Designing a nanobody against a bacterial Schlafen AlbA-2 domain-containing protein

The surface we are looking at is largely helical, with aromatic side chains set among acidic ones. It belongs to a bacterial Schlafen AlbA-2 domain-containing protein, and the binder covering it is a nanobody.

Here is the target: MKDEYELYLQNSDSVTVSEMKLKDLKNLIATGESSFLEFKHKVASPEKIAKEMVAFANTNGGRILIGVDDNGDIVGIESYYEEEFWLRQAAEDVCVPALNINIEMVHAGKKDVMIVEIPESENKPIAVKGDSKRSVYIRQNDENIIATDDRVEILKNKTSATGVTFEYGEREQQLFRFLNEYGDITIERFSIISNITTYRAERILVDMASAGVLDTYEQKGVVHYTFSHKNS

And here is the starting nanobody: DVQLVESGGGLVQAGGSLRLSCAASGFTLSDYAMYWGRQAPGKGREWVSGITRKSSYKAYASSVKGRFTISRDNAKNTLYLQMNNLKPEDTALYYCARYGIDYDDGEHYWGQGTQVTVSS

Here is the predicted structure of the unmutated complex.
């Protein structure tokens, strides 16, 4: 009789076998959770896993390893069909708009791992569907955080067909000098150093982030702007 | 209150067929993904088949694929499991379930179940 893993692969039209060998998987796990990688023992609920999917899709994409615990131990998958079902439910019905995900299997001895690949979305922002409110999550380091209104606007502008432009004048030069020296800035700090309203400071920072010149992160509920790693 | 009531179980000879029903109340069935599970005597729960909210995706455990068909009737707020070519190893308590909402602990609602016994 074929084992459950082989039967699952024969009967699934939507899951592939990864070319990754056990050694490669262990090396990946050893890098730890990050802005691109998350470990899950199993899918706890479609809403919970959707937060992970949305956060990756809104940021730079990422992978979720199902069958790996918080310590990085390969614990395996107990029910392949159930795990895939909940992953598909999360991507198709809980994420708004729906996400396309890729699921690959890694055979790790007698314990299998499911790699869920979430591409960066072209249709940002992506939200988690709720009873009364849709929440937008983004990935910061190894955590998922709720996006502020400014971050949501940046996501919308990044996916706009017309793009976003900005002027490069004296205030933008002051901003770049500050960022070169101090690494990051807030709307309030930029308003102060450039002697402009917080509204104008916000518009300049949001436009530059939307154009890909700046990235954002949050600390204690305050949005910080820094040079983009992709452009700086 | 969310309530799920299974029916249609019984005693059947191997090779026979049964159709299980799951009447839902307290919620609109078509707004949720639904699934069937079973528990054989002395064994843990086994996930059997699921259907997504829009019925865009149906899934089956390998042990039942090709023999069982999940479906729903929105007008009757009812979930079905058509079971064909039944085998003695299909003997179990069958229950329908709905996933829980809003909490990270993975809670699910399920019914009391309906017994299916397949004689050899």
């Amino acid at each position: 009789m074929k084992d459950e893993y082989e039967l699952y692969l024969q009967n699934s039209d939507s899951v592939t076998v990864s070319e990754m060998k056990l050694k490669d998987l262990k090396n990946l796990i050893a890098t730890g959770e990050s802005s691109f990688l998350e470990f899950k023992h199993k899918v706890a609920s479609p809403e919970k896993i959707a937060k992970e999917m949305v956060a990756f899709a809104n940021t730079n994409g990422g992978r979720i390893l199902i069958g790996v615990d918080d310590n990085g131990d390969i614990v395996g998958i107990e029910s392949y069909y159930e795990e895939e079902f909940w992953l598909r439910q999360a991507a198709e019905d809980v994420c708004v708009p729906a996400l396309n995900i890729n699921i690959e299997m890694v055979h790790a001895g007698k314990k299998d791992v499911m790699i869920v690949e979430i591409p960066e979305s072209e249709n940002k922002p992506i939200a988690v569907k709720g009873d009364s409110k849709r929440s937008v999550y983004i990935r910061q380091n190894d955590e998922n955080i709720i996006a502020t209104d400014d971050r949501v606007e940046i996501l919308k502008n990044k996916t706009s067909a017309t793009g976003v432009t900005f002027e490069y004048g004296e205030r933008e030069q002051q901003l770049f000098r500050f960022l070169n020296e101090y690494g990051d800035i807030t709307i309030e700090r930029f308003s102060i150093i450039s002697n402009i309203t917080t509204y104008r400071a916000e518009r300049i920072l949001v436009d530059m982030a939307s154009a890909g010149v700046l990235d954002t992160y949050e600390q204690k509920g305050v949005v910080h702007y820094t040079f983009s790693h992709k452009n700086s | 209150d969310v309530q799920l009531v299974e029916s249609g179980g019984g005693l059947v000879q191997a090779g026979g067929s049964l159709r299980l029903s799951c009447a839902a109340s307290g919620f609109t069935l078509s707004d949720y993904a639904m699934y069937w599970g079973r528990q054989a005597p002395g064994k843990g729960r086994e996930w059997v088949s699921g259907i997504t909210r829009k019925s865009s995706y149906k899934a089956y455990a390998s042990s039942v694929k090709g023999r069982f068909t999940i479906s729903r009737d929105n007008a009757k707020n009812t979930l079905y499991l058509q079971m064909n070519n039944l085998k003695p190893e299909d003997t179990a308590l069958y229950y329908c379930a709905r996933y829980g909402i809003d909490y990270d602990d993975g809670e699910h609602y399920w019914g009391q179940g309906t017994q299916v016994t397949v004689s050899s």

Numbering runs sequentially along each chain, without an antibody scheme. Nothing here is measured; all structures and binding effects are computed predictions. At the start, the binder's Ala33, Tyr35, Trp47, Tyr57, Ala59 and Tyr99 gather around target Tyr81, Phe85 and Trp86, while its Arg53 pairs with target Asp93.

1. When Ile101Arg is introduced into the starting design, predicted binding is weakened. This CDR3 isoleucine only grazes target Glu47 and Asp131. Arginine might seem a natural partner for those acids, but the variant has no reliable pose to explain the loss. We keep the starting design.

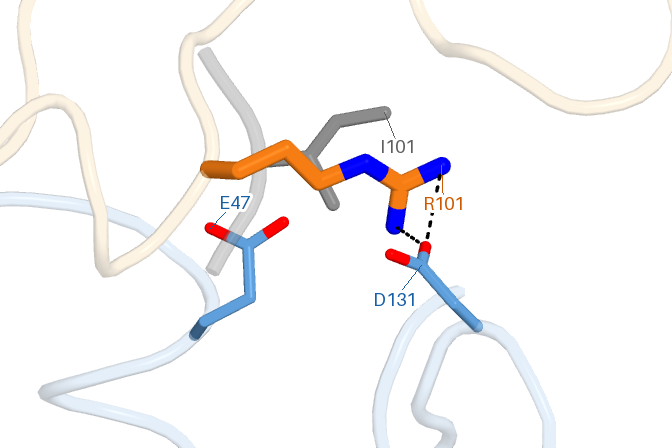
Ile101Arg beside target Glu47 and Asp131, with the old side chain gray, the new one orange and target residues blue. In every panel, a dashed line is a polar contact in that particular model; a bond that most other predictions lack is treated as absent in the text.

2. With Ile101His + Tyr103Phe, the binder is predicted to hold the target less firmly. Its Tyr103, also in CDR3, has no lasting contact to lose. The variant cannot be placed with confidence, so the cause stays open, and we drop both edits.

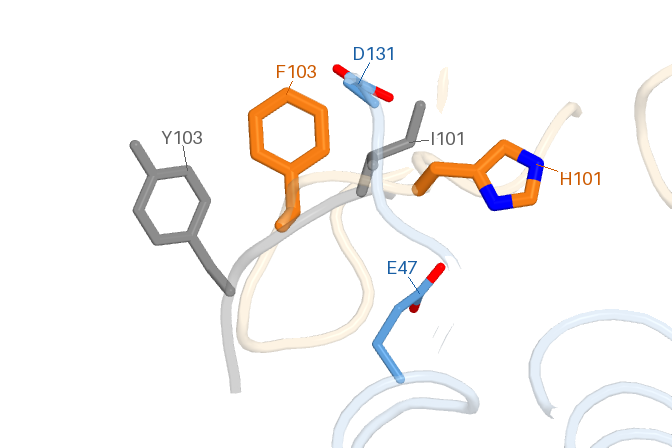
Ile101His + Tyr103Phe, with target Glu47 and Asp131.

3. The Tyr99Pro change helps predicted binding and gives a new running best. In CDR3, tyrosine lies against target Pro46, Glu47 and Trp86; proline keeps only Trp86, while binder Ser62 gains a hydrogen bond to target Glu4. Perhaps the small, rigid ring shapes the loop more favorably.

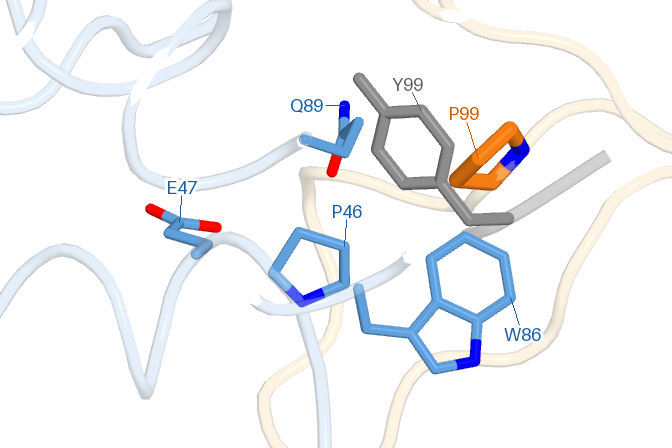
Tyr99Pro, with target Pro46, Glu47 and Trp86.

4. For Gly50Ala, the computed verdict is a greatly impaired binder, so glycine stays. This CDR2 residue brushes target Phe85. There may be no room for even a methyl group, though the variant yields no trustworthy pose to confirm that.

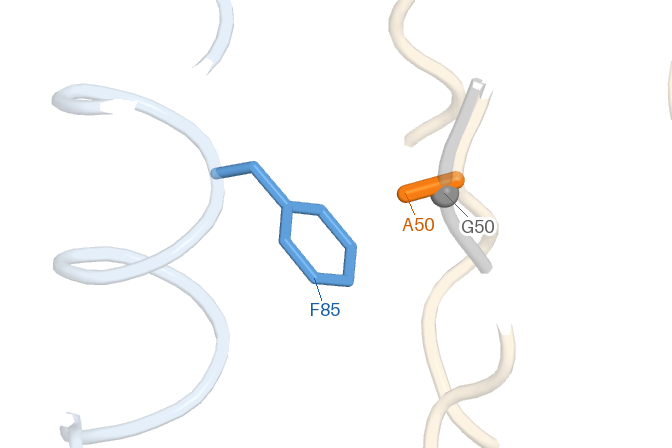
Gly50Ala beside target Phe85.

5. With Ala33His + Gly50Ile + Arg53Asn, the predicted hold loosens sharply, and we discard the design. In the running best, Ala33 of CDR1 rests on target Gln89, and Arg53 of CDR2 forms a salt bridge with target Asp93. The new contacts are uncertain, but losing that charge or crowding binder positions 33 and 50 could each contribute.

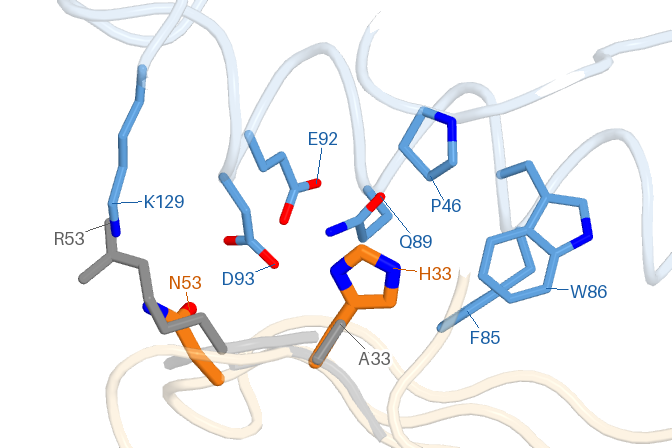
Arg53Asn and Ala33His laid onto the earlier design's pose, with target Phe85, Gln89 and Asp93.

6. When Tyr57Phe + Ile101Arg enters the running best, predicted binding is improved, and both edits carry forward. In CDR2, phenylalanine gives up a hydrogen bond to target Glu84 but still packs against Glu84, Phe85 and Arg88. Binder Arg101 forms a salt bridge with target Asp131. The same arginine hurts in the starting design, so either its effect depends on context or phenylalanine outweighs it.

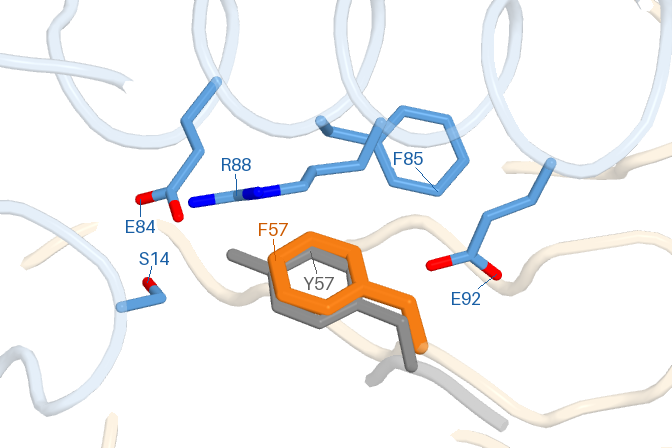
Tyr57Phe, with target Glu84, Phe85 and Arg88.

7. With Asp102Glu, the modelled binder holds the target about as firmly, so aspartate stays in CDR3. Both residues hydrogen-bond through their backbone to target Glu47. Glutamate loses a salt bridge to target Lys51 and brings its charge near Glu47, costs possibly offset by a new hydrogen bond from binder Thr52 to target Glu92.

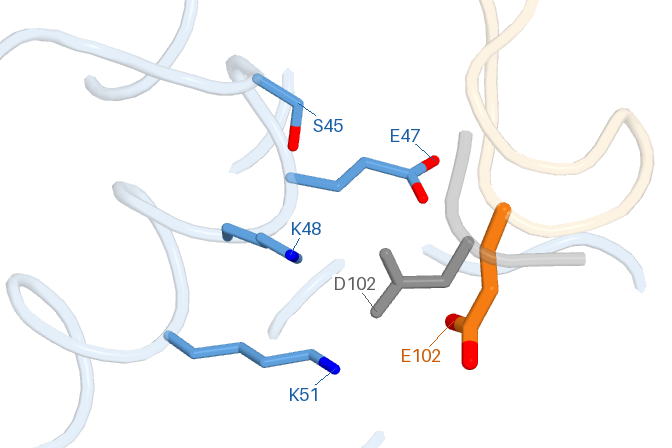
Asp102Glu, with target Glu47 and Lys51.

8. The Ile51Val + Lys58Ile + Asp105Ser change helps predicted binding, and we keep all three. Binder position 51 in CDR2 skims target Phe85 before and after, while positions 58 in CDR2 and 105 in CDR3 make no persistent contact. Binder Ser62 now leans on target Glu4, but the contacts hardly explain the gain.

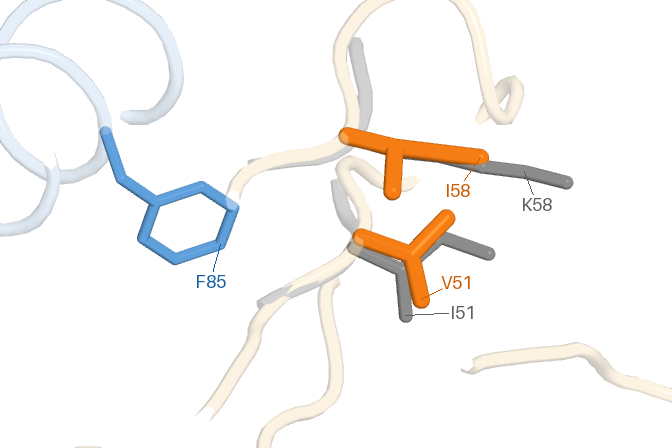
Ile51Val and Lys58Ile, with target Phe85.

9. For Thr52Asn + Phe57Tyr + Pro99Lys, the predicted verdict is a much poorer binder, and the running best stands. In CDR2, asparagine loses threonine's packing on target Gln89 and its hydrogen bond to Glu92, while tyrosine slips off target Glu84. Lysine adds hydrogen bonds to the target backbone at Val43 and Ala44, yet framework contacts disappear, including binder Trp47 against target Trp86. We cannot single out one edit.

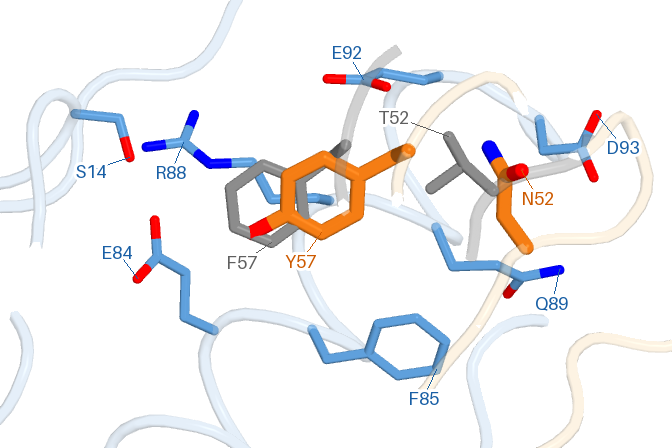
Phe57Tyr and Thr52Asn, with target Glu84, Phe85, Gln89 and Glu92.

10. With Leu29Phe + Phe57Tyr + Arg101Asp, the computed hold loosens greatly, and none is kept. Binder position 29, in CDR1, stays out of steady contact, and tyrosine regains its hydrogen bond to target Glu84. Arginine, by now touching target Lys129 and bonding through its backbone to Glu47, gives way to an aspartate with no regular partner. Repulsion from nearby target acids may contribute.

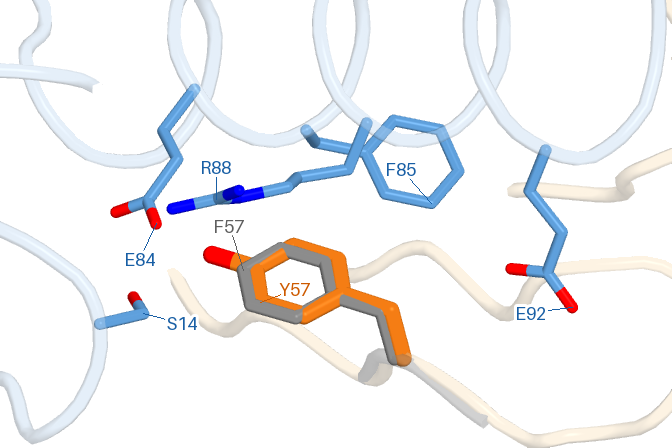
Phe57Tyr, with target Glu84, Phe85 and Arg88.

11. When Arg101Lys + Asp102Asn + Tyr103Ser is introduced, predicted binding is improved, giving a new running best. Arginine's contacts and tyrosine's packing on target Lys51 fade, and all three new residues touch the target only lightly, around Asp131. Elsewhere, binder His108 gains packing on target Pro46, and binder Lys65 on target Asn11. A less bulky CDR3 may let the nanobody settle better.

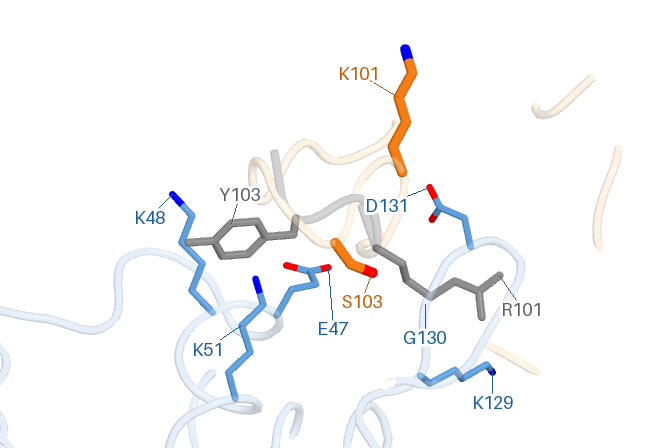
Tyr103Ser and Arg101Lys, with target Glu47, Lys51, Lys129 and Asp131.

12. With Ser56Arg + Gly100Lys + Ser103Asn, the binder is expected to hold far less firmly, so we set this design aside. Two hydrogen bonds go: from Ser56 in CDR2 to target Glu92, and from the Gly100 backbone in CDR3 to target Glu47. The asparagine's backbone bonds to target Ser45 and Glu47, but binder Pro99 and His108 leave target Trp86, suggesting a displaced loop.

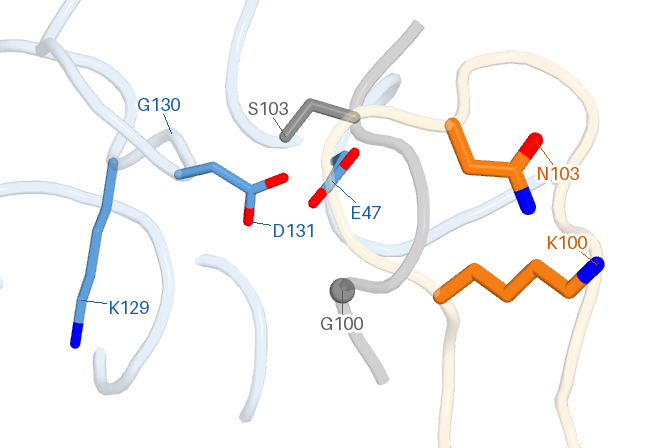
Ser103Asn and Gly100Lys, with target Glu47, Lys129 and Asp131.

13. The Thr52Gln change hurts predicted binding badly, and threonine stays. Glutamine keeps the contact with target Gln89, packs on Phe85 and hydrogen-bonds to its backbone. However, binder Trp47, Ala59 and Lys65 lose their packing on target Trp86, Phe85 and Tyr81, respectively. The longer side chain may be propping the interface open.

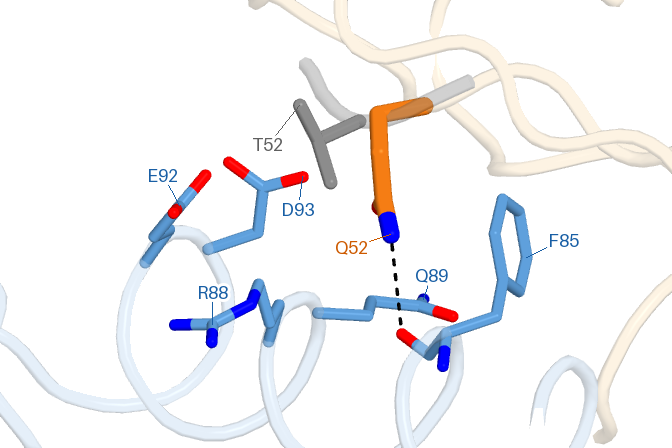
Thr52Gln, with target Phe85, Gln89 and Glu92.

14. For Tyr32Val + Met34Trp + Gly106Leu, the computed verdict is a severely impaired binder, which we do not keep. The CDR1 positions, 32 and 34, make little or no contact either way. In CDR3, leucine presses on target Lys48, which glycine only grazes, while binder His108 leaves target Pro46. Disturbed packing within the nanobody is possible, but the contacts do not settle it.

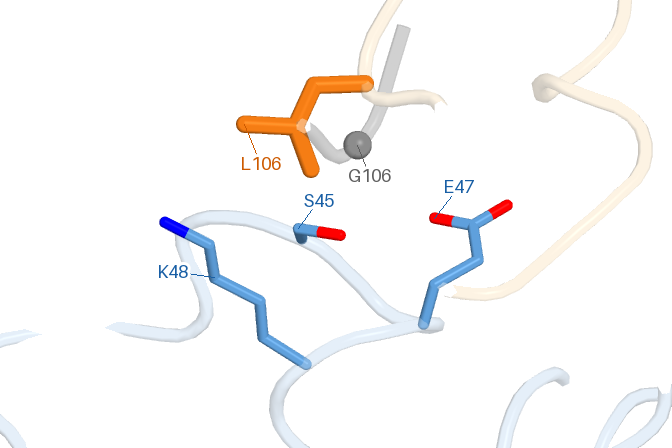
Gly106Leu, with target Ser45, Glu47 and Lys48.

The overall best is design 11, which has a confidently modelled interface and is predicted to bind far better than the start. It carries Ile51Val + Tyr57Phe + Lys58Ile + Tyr99Pro + Ile101Lys + Asp102Asn + Tyr103Ser + Asp105Ser.

Here is its sequence: DVQLVESGGGLVQAGGSLRLSCAASGFTLSDYAMYWGRQAPGKGREWVSGVTRKSSFIAYASSVKGRFTISRDNAKNTLYLQMNNLKPEDTALYYCARPGKNSDSGEHYWGQGTQVTVSS

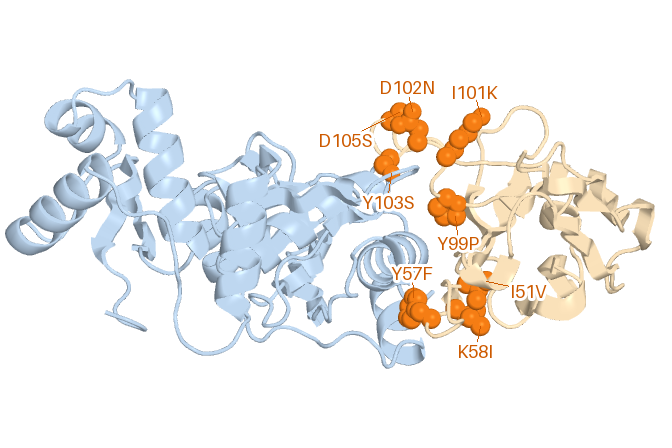
The whole final complex, with the target pale blue, the binder pale orange and side chains that differ from the start as orange spheres.

So what does this target want? The predictions favor close, mostly nonpolar cover over its Tyr81, Phe85 and Trp86, supplied by binder Tyr35, Trp47, Phe57, Ala59, Pro99 and His108. Around that core, they favor polar partners: binder Arg53 for target Asp93, binder Ser56 for target Glu92, the binder's Gly100 backbone for target Glu47, and binder Asp104 for target Lys51.

Among the retained edits, only Tyr99Pro shows a predicted benefit on its own; Phe57 and the lighter side chains at 101 and 103 arrive in groups. The predictions argue against enlarging binder Gly50 or Thr52 and, less conclusively, against bulk at 56, 100 and 106 or an acid at 101. Above all, they disfavor gaining a local contact at the expense of packing on the target's aromatic helix.